# Reshaping a nanobody against YoeB, substitution by substitution

The surface this nanobody covers is a stretch of helix and the β-strands beside it, mostly near the target's N-terminus. It mixes aromatic and small hydrophobic side chains with polar and acidic ones. The target is YoeB, a putative mRNA interferase from Gammaproteobacteria.

Target sequence: MRSISFINDSWHDYVTLEATDKKRHKKLNGIIKEMLRSDEPSQGTGQPEALKHEYSGCYSRHLSKKERLIYRFDDECIYIVSISGHYGDH

Starting nanobody: QVQLQESGGGLVQAGGSLRLSCAASGSTSSIVGMGWYRQAPGKEREFVAGITISGTTGYADSVKGRFTISRDNDTVYLQMNSLKPEDTAVYYCAALALNRGVDPSAYRYWGQGTQVTVSS

Co-folded model of the target and the binder:
């Protein structure tokens, strides 16, 4: 089972989501739990999509129509890169 | 509204330990999470460890298994074990506070930082 790590400013994103949008925070935690149980975190809930350019090597999943989880992984860890769209939308 | 005071930094040999403390004061009831960031010379400030008011913790991969964050009321602690020269940085306490009102948002407060130097 992989572990979770936070990179960039994604911890800030995570705590902000918990404080301001409980529904999306619950969905995010569900996706994280799914990824930890999975042998293939590139597949699953939220329409995972491989990203290009500056996010090459990362994937995105939908949290809502506007909000995305951006992550990457290796054999030992899932890295939370960004939780976009919710920080400035208060 | 929120003031943060770090302490516990210093010079230590590789393999050693330090314990950082950060006391929050002011409008502390609005705090929803606290944590530590660090900035080494010539690098950008990076996340180290955080803890929410509900007790959920998060870590950067580079410190996982060596650092432990904990909280007692409005004070957070960072226990740093098995220190490496790469851990040398200014360590900043941060607090995320919920701005109540018509347009709720979270605002981040920073301490002034405490230097940690790990010699080989």
């Amino acid at each position: 089972m992989r572990s979770i790590s936070f990179i960039n400013d994604s911890w800030h994103d995570y705590v902000t989501l918990e404080a301001t949008d409980k529904k999306r925070h619950k969905k995010l935690n569900g996706i994280i739990k799914e990824m930890l149980r999975s042998d293939e975190p590139s597949q699953g809930t939220g329409q995972p999509e491989a990203l290009k350019h500056e996010y090459s090597g990362c994937y995105s999943r939908h949290l809502s129509k506007k909000e995305r989880l951006i992550y990457r992984f290796d054999d030992e860890c899932i890295y939370i890169v960004s939780i976009s769209g919710h920080y400035g939308d208060h | 509204q929120v003031q943060l005071q770090e302490s516990g930094g210093g010079l230590v040999q590789a393999g050693g330990s330090l314990r950082l403390s950060c006391a929050a004061s002011g409008s502390t009831s609005s705090i929803v999470g606290m944590g530590w960031y660090r900035q080494a010379p010539g690098k950008e400030r990076e996340f180290v460890a955080g803890i929410t008011i509900s007790g959920t913790t998060g870590y950067a991969d580079s410190v996982k298994g060596r650092f432990t964050i904990s909280r007692d009321n409005d004070t957070v602690y960072l226990q740093m074990n098995s220190l490496k020269p790469e851990d040398t940085a200014v360590y900043y306490c941060a607090a995320l506070a919920l701005n109540r009102g018509v347009d709720p948002s979270a605002y981040r407060y920073w301490g002034q930082g405490t230097q940690v130097t790990v010699s080989s």

Residues are numbered sequentially along each chain, not by an antibody scheme. All structures and binding effects here are computed estimates that only experiments could confirm. Each round alters the current lead, the best design so far, and CDR1, CDR2 and CDR3 denote the nanobody's variable loops.

## Round 1: Ala97→Leu

Ala97, in the nanobody's CDR3, has no stable contact with YoeB. What does a larger leucine do there?

Result: The variant outperforms the starting design in silico and becomes the current lead. Leu97 makes no lasting target contact either, so contacts at this position don't explain the gain. Nanobody Ala106, however, gains a backbone hydrogen bond to target His12 and rests against target Thr16, suggesting that leucine helps arrange the loop.

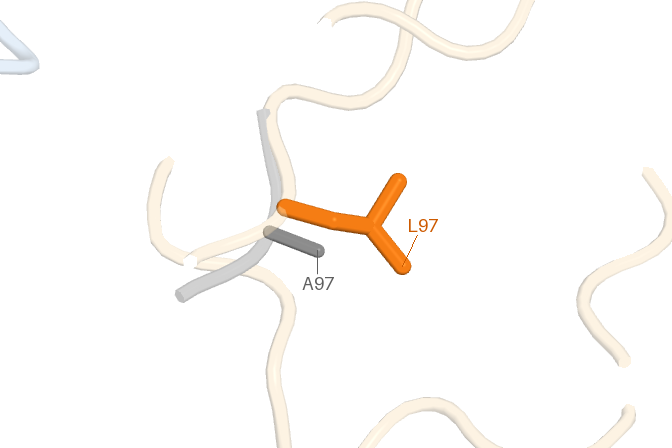
Ala97→Leu, with the old side chain gray and the new one orange; target residues, blue in close-ups, are too distant to appear here. Dashes in these pictures mark polar contacts in a single prediction; the text goes by what most predictions agree on, which may be fewer bonds.

## Round 2: Thr52→Gly and Arg108→Ser

Thr52 in CDR2 lies against target Trp11 and Glu18, while Arg108 in CDR3 forms a salt bridge with target Asp9 and touches His12. What happens when they shrink to glycine and serine?

Result: The calculation strongly disfavors the pair and finds no reliable binding arrangement. Losing either the threonine's packing or the arginine's charge could be responsible.

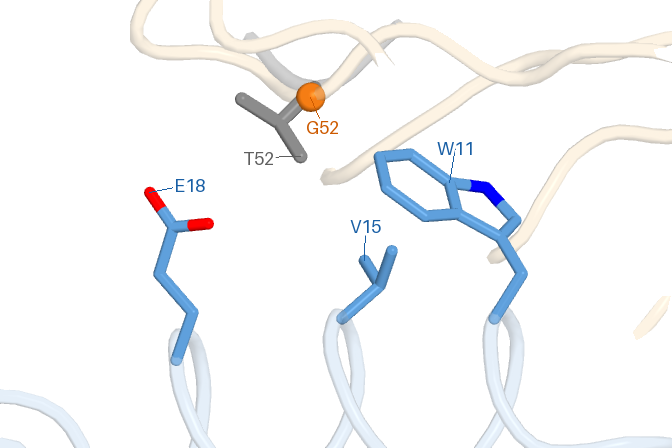
Thr52→Gly, overlaid on the earlier design's pose, with target Trp11, Val15 and Glu18.

## Round 3: Leu98→Phe and Ser105→Asp

In CDR3, Leu98 grazes target Ala19 and Thr20, and Ser105 just reaches that same threonine. How do an aromatic ring at 98 and a negative charge at 105 fare?

Result: This design is far inferior by the score. Its placement on YoeB is uncertain, and the faint original contacts offer little explanation.

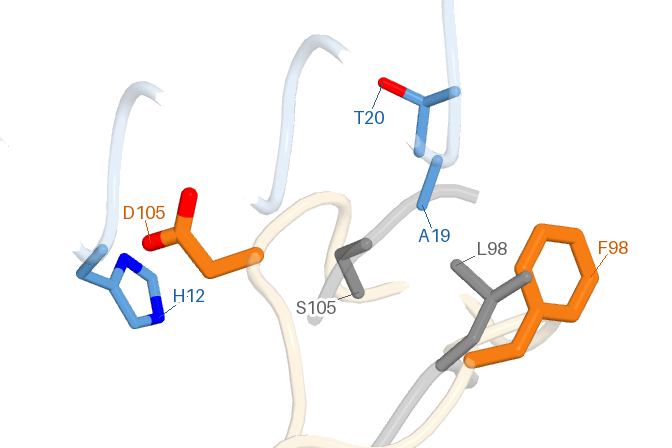
Leu98→Phe and Ser105→Asp, overlaid on the earlier design's pose, with target His12, Ala19 and Thr20.

## Round 4: Gly50→Leu

Gly50 in CDR2 sits just within reach of target Trp11. What comes of placing leucine beside that ring?

Result: Leucine underperforms by a wide margin in silico, with no dependable model of the complex. Glycine's lack of a side chain may leave room that the tryptophan needs.

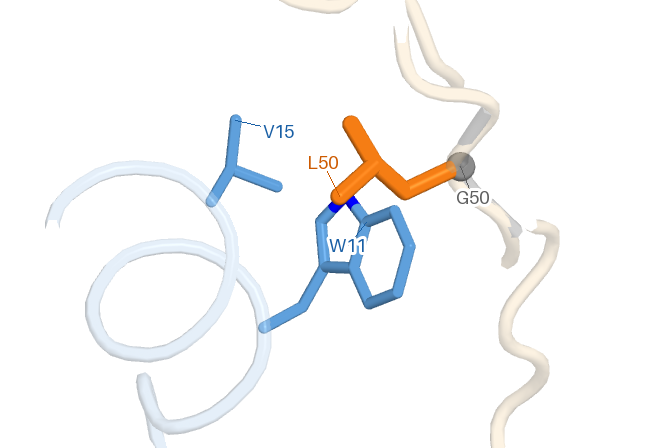
Gly50→Leu, overlaid on the earlier design's pose, with target Trp11 and Val15.

## Round 5: Val32→Pro and Arg108→Ser

Val32 in CDR1 rests on target Ala19, and nanobody Arg108 pairs with target Asp9 while leaning on His12. What do proline at 32 and serine at 108 do together?

Result: The combination is heavily disfavored by the calculation, and no convincing pose emerges. Proline may distort CDR1, and serine cannot form the salt bridge, but their effects can't be separated.

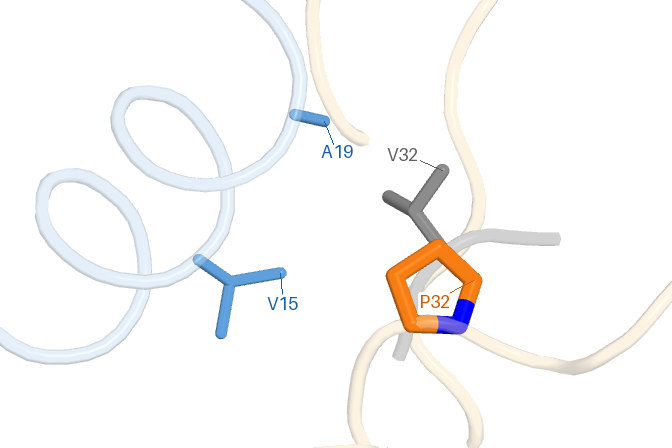
Val32→Pro beside target Val15 and Ala19.

## Round 6: Val32→Ala

What if nanobody Val32, which meets target Ala19, is trimmed to alanine with nothing else changed?

Result: By the score, alanine is far inferior. It only brushes target Val15 and Ala19, and the backbone hydrogen bond between nanobody Ala106 and target His12 disappears. Valine's branches probably fill space against the helix and help seat the neighboring loop.

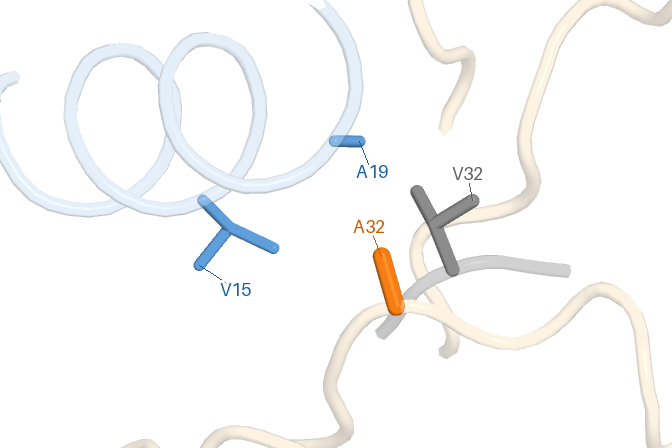
Val32→Ala beside target Val15 and Ala19.

## Round 7: Pro104→Ile

Pro104 in CDR3 makes glancing contact with target Thr20. How does isoleucine compare?

Result: It greatly underperforms the current lead in silico. Ile104 touches Thr20 just as lightly, but nanobody Ala106 loses its backbone hydrogen bond to target His12. Proline restricts the backbone, so its value may lie in shaping CDR3.

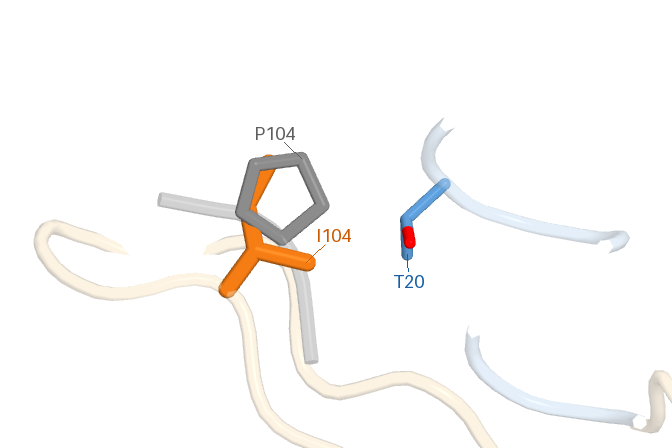
Pro104→Ile near target Thr20.

## Round 8: Ser54→Asn and Gly58→Ile

Within CDR2, Ser54 hydrogen-bonds to target Glu18, and Gly58 skims target Phe6 and Trp11. What follows when they grow into asparagine and isoleucine?

Result: The calculation disfavors this variant sharply and cannot place it with confidence. Isoleucine may crowd the aromatic rings, or asparagine may fit the glutamate poorly.

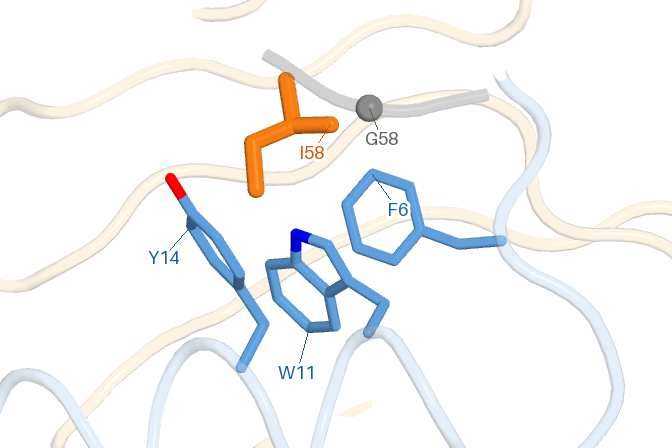
Gly58→Ile with target Phe6, Trp11 and Tyr14.

## Round 9: Ile51→Thr

Ile51 in CDR2 has only marginal contact with target Trp11. Does a smaller, more polar threonine make a difference?

Result: The two designs are about level by the score, and the current lead keeps isoleucine. Thr51 has the same marginal contact, suggesting that this side chain contributes little to the interface.

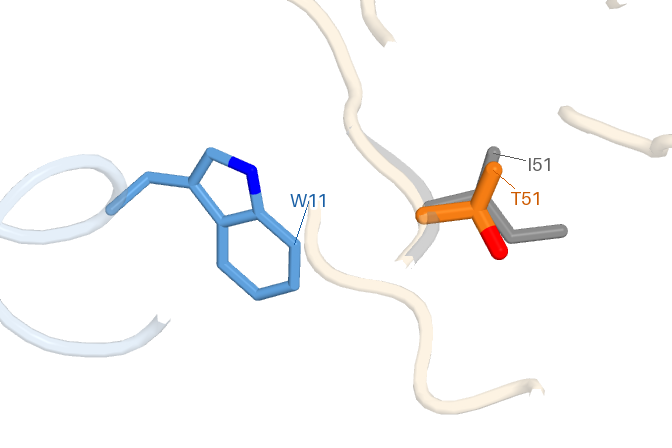
Ile51→Thr near target Trp11.

## Round 10: Ser54→His

Nanobody Ser54 shares a hydrogen bond with target Glu18. What changes when histidine, also capable of hydrogen bonding, takes its place?

Result: Histidine underperforms serine in silico. It lies against Glu18 without the hydrogen bond, and the backbone bond between nanobody Ala106 and target His12 is lost too. A small hydroxyl seems a better geometric match for this carboxylate.

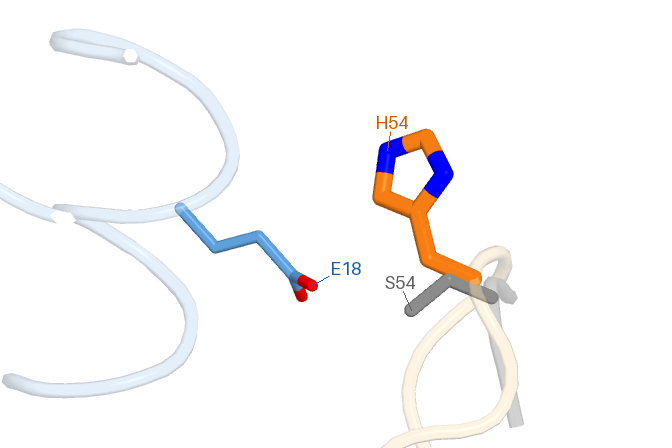
Ser54→His beside target Glu18.

## Round 11: Ala106→Gly

Ala106 in CDR3 makes a backbone hydrogen bond to target His12 and nestles against Thr16. What is the effect of removing its methyl group?

Result: The glycine variant is much inferior by the score and lacks a trustworthy pose. Glycine offers less packing surface and more flexibility, either of which could unsettle this contact.

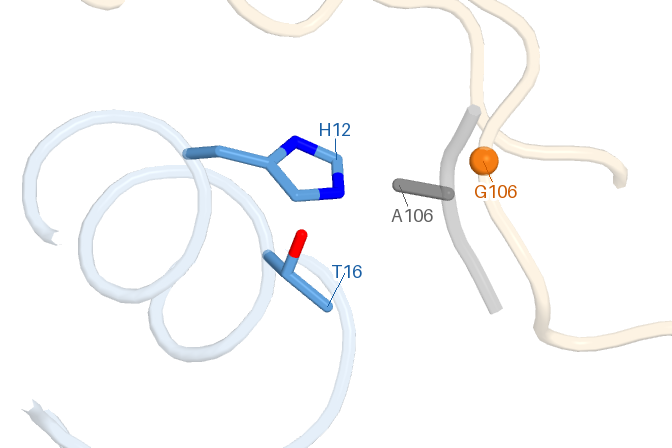
Ala106→Gly with target His12 and Thr16.

## Round 12: Ser54→Tyr and Tyr107→Phe

Nanobody Ser54 hydrogen-bonds to target Glu18, while Tyr107 in CDR3 hardly reaches target His12. How does the design respond to tyrosine at 54 and phenylalanine at 107?

Result: It underperforms severely in silico, leaving the binding mode unresolved. Tyrosine may carry its hydroxyl too far out for the glutamate, though the hydroxyl removed at 107 could matter as well.

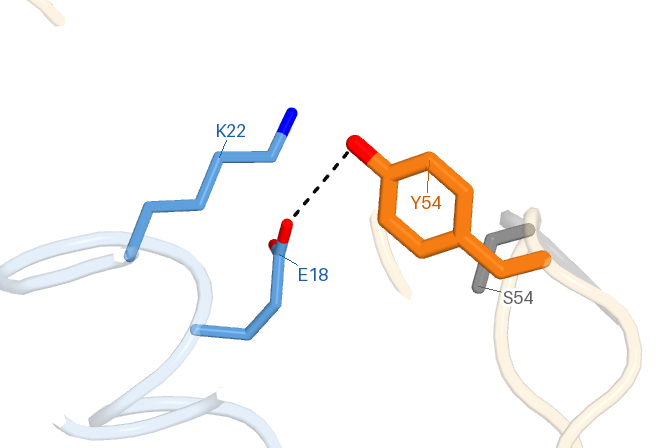
Ser54→Tyr with target Glu18 and Lys22.

## Round 13: Gly58→Thr

Nanobody Gly58 lightly touches target Phe6 and Trp11. What does threonine alone do here?

Result: Threonine is strongly disfavored by the calculation, which yields no well-defined complex. Like the isoleucine in round 8, it branches close to the backbone. The site may lack room for that, or may need a backbone shape that glycine adopts more easily.

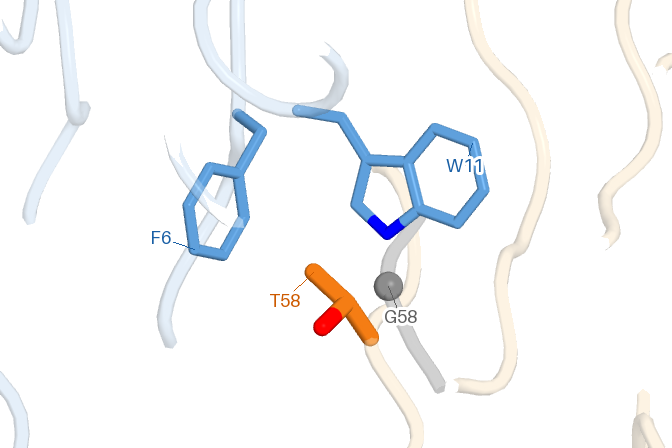
Gly58→Thr beside target Phe6 and Trp11.

## Round 14: Ile53→Val and Tyr59→Asp

In CDR2, Ile53 has no persistent target contact, and Tyr59 forms a backbone-to-backbone hydrogen bond with target Phe6. What happens with valine at 53 and aspartate at 59?

Result: The pair is superior by the score, and both substitutions join Leu97 in the current lead. Val53 stays off the target, while Asp59 keeps the backbone bond, which requires no particular side chain. These unchanged contacts don't explain the gain, and neither substitution can be credited alone.

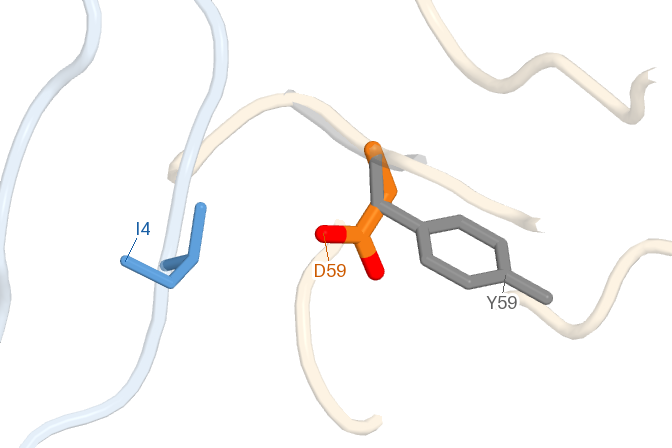
Tyr59→Asp near target Ile4.

## Round 15: Thr56→Trp and Ala106→His

Thr56 in CDR2 leans on target Tyr14, and nanobody Ala106 engages target His12 and Thr16. How do the rings of tryptophan at 56 and histidine at 106 fare?

Result: Together they are far inferior by the score, and no credible pose is found. Either ring could be too bulky for its place along the helix.

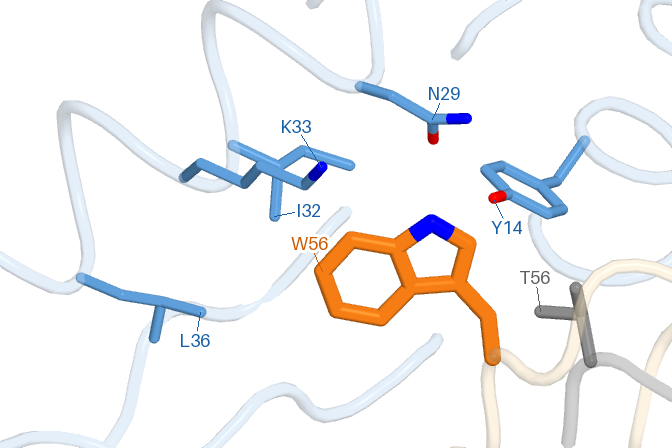
Thr56→Trp with target Tyr14, Asn29, Ile32, Lys33 and Leu36.

## Round 16: Ala106→Val

Nanobody Ala106 sits against target Thr16 and has a backbone hydrogen bond to His12. What does valine do in its place?

Result: The calculation favors valine, which is carried into the current lead. Val106 preserves both interactions, although nanobody Thr52 loses contact with target Val15, and nanobody Leu96 with target His12. A modestly larger hydrophobic group plausibly fills the space by Thr16 more snugly.

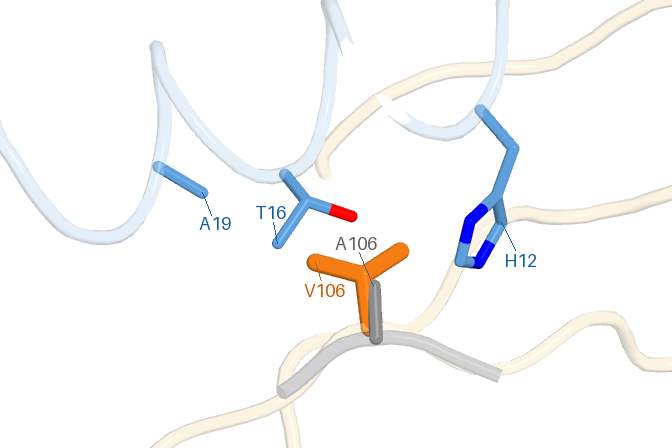
Ala106→Val with target His12, Thr16 and Ala19.

## Round 17: Gly50→Leu

Nanobody Gly50 still just grazes target Trp11, but CDR2 and CDR3 have both changed since round 4. How does leucine fare in this setting?

Result: Once again it underperforms heavily in silico. Leu50 presses against target Trp11 and Val15, but the nanobody shifts. Its Phe47 and Thr52 lose their packing with target Phe6 and Glu18, respectively, and its Asp59 loses the backbone bond to Phe6. The added bulk appears to lever other contacts apart.

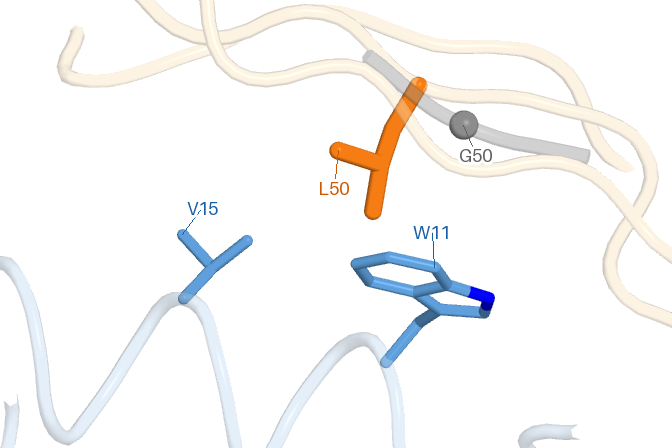
Gly50→Leu beside target Trp11 and Val15.

## Round 18: Val106→Leu

Nanobody Val106 holds the backbone hydrogen bond to target His12 and contacts Thr16. What does leucine, larger by one carbon, change?

Result: Leucine is strongly disfavored by the calculation. It touches target His12, Val15 and Thr16, but the hydrogen bond is gone. Packing is also lost between nanobody Lys64 and target Ser5, and between nanobody Pro104 and target Thr20. The longer side chain probably pushes the loop out of position.

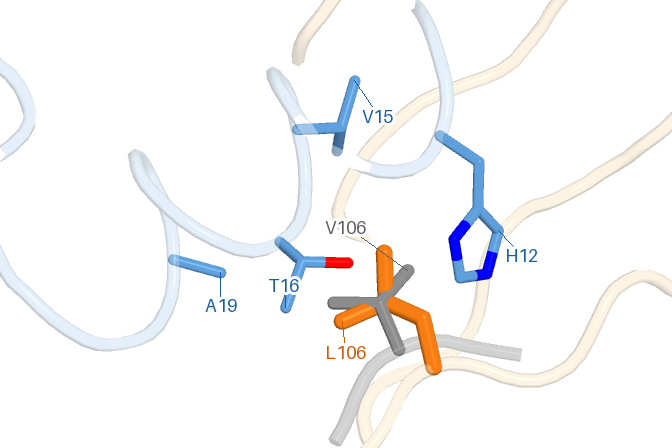
Val106→Leu with target His12, Val15, Thr16 and Ala19.

## The final design

The best design is the lead from round 16, carrying Ile53→Val, Tyr59→Asp, Ala97→Leu and Ala106→Val. It is far superior to the starting nanobody by the score, and its interface is predicted with confidence.

Final sequence: QVQLQESGGGLVQAGGSLRLSCAASGSTSSIVGMGWYRQAPGKEREFVAGITVSGTTGDADSVKGRFTISRDNDTVYLQMNSLKPEDTAVYYCAALLLNRGVDPSVYRYWGQGTQVTVSS

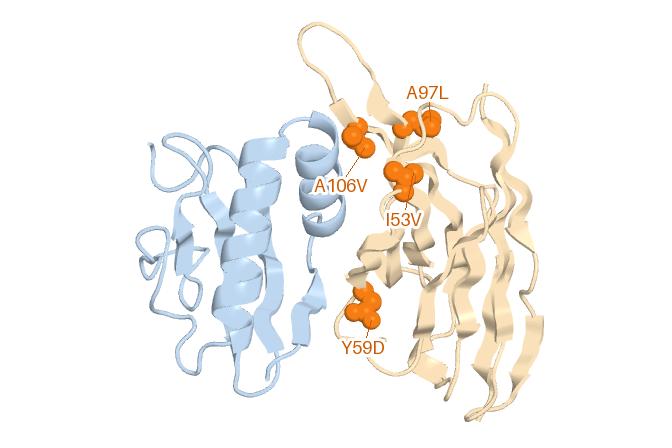
The whole final complex, with YoeB pale blue, the nanobody pale orange and side chains that differ from the start as orange spheres.

## What YoeB wants from a binder

Along the target helix, the predictions favor compact side chains. Nanobody Val32 covers target Val15 and Ala19, and Leu96 also meets Val15. The nanobody's Thr52 lies against target Trp11 and Glu18, and its Thr56 against Tyr14. At nanobody position 106, valine is preferred to alanine, while glycine seems too small and leucine too long. The backbone hydrogen bond from this position to target His12, apparently supported by nanobody Leu97 and Pro104, vanishes in several disfavored variants.

The modelled polar anchors include the hydroxyl of nanobody Ser54 at target Glu18 and the positive charge of nanobody Arg108 at target Asp9, though the arginine is never changed alone. Along the strands, nanobody residue 59 bonds to target Phe6 through the backbone, as either tyrosine or aspartate. Untested framework residues complete the site: nanobody Lys64 hydrogen-bonds to target Ile4 and Ser5, Phe47 meets target Phe6 and Trp11, and Asp61 touches target Tyr79.

The predictions also favor keeping glycine at nanobody positions 50 and 58, next to the target's aromatic rings. They argue against trimming Val32, replacing Pro104 or enlarging Ser54 in the nanobody, and against any extra packing that comes at the cost of a backbone hydrogen bond.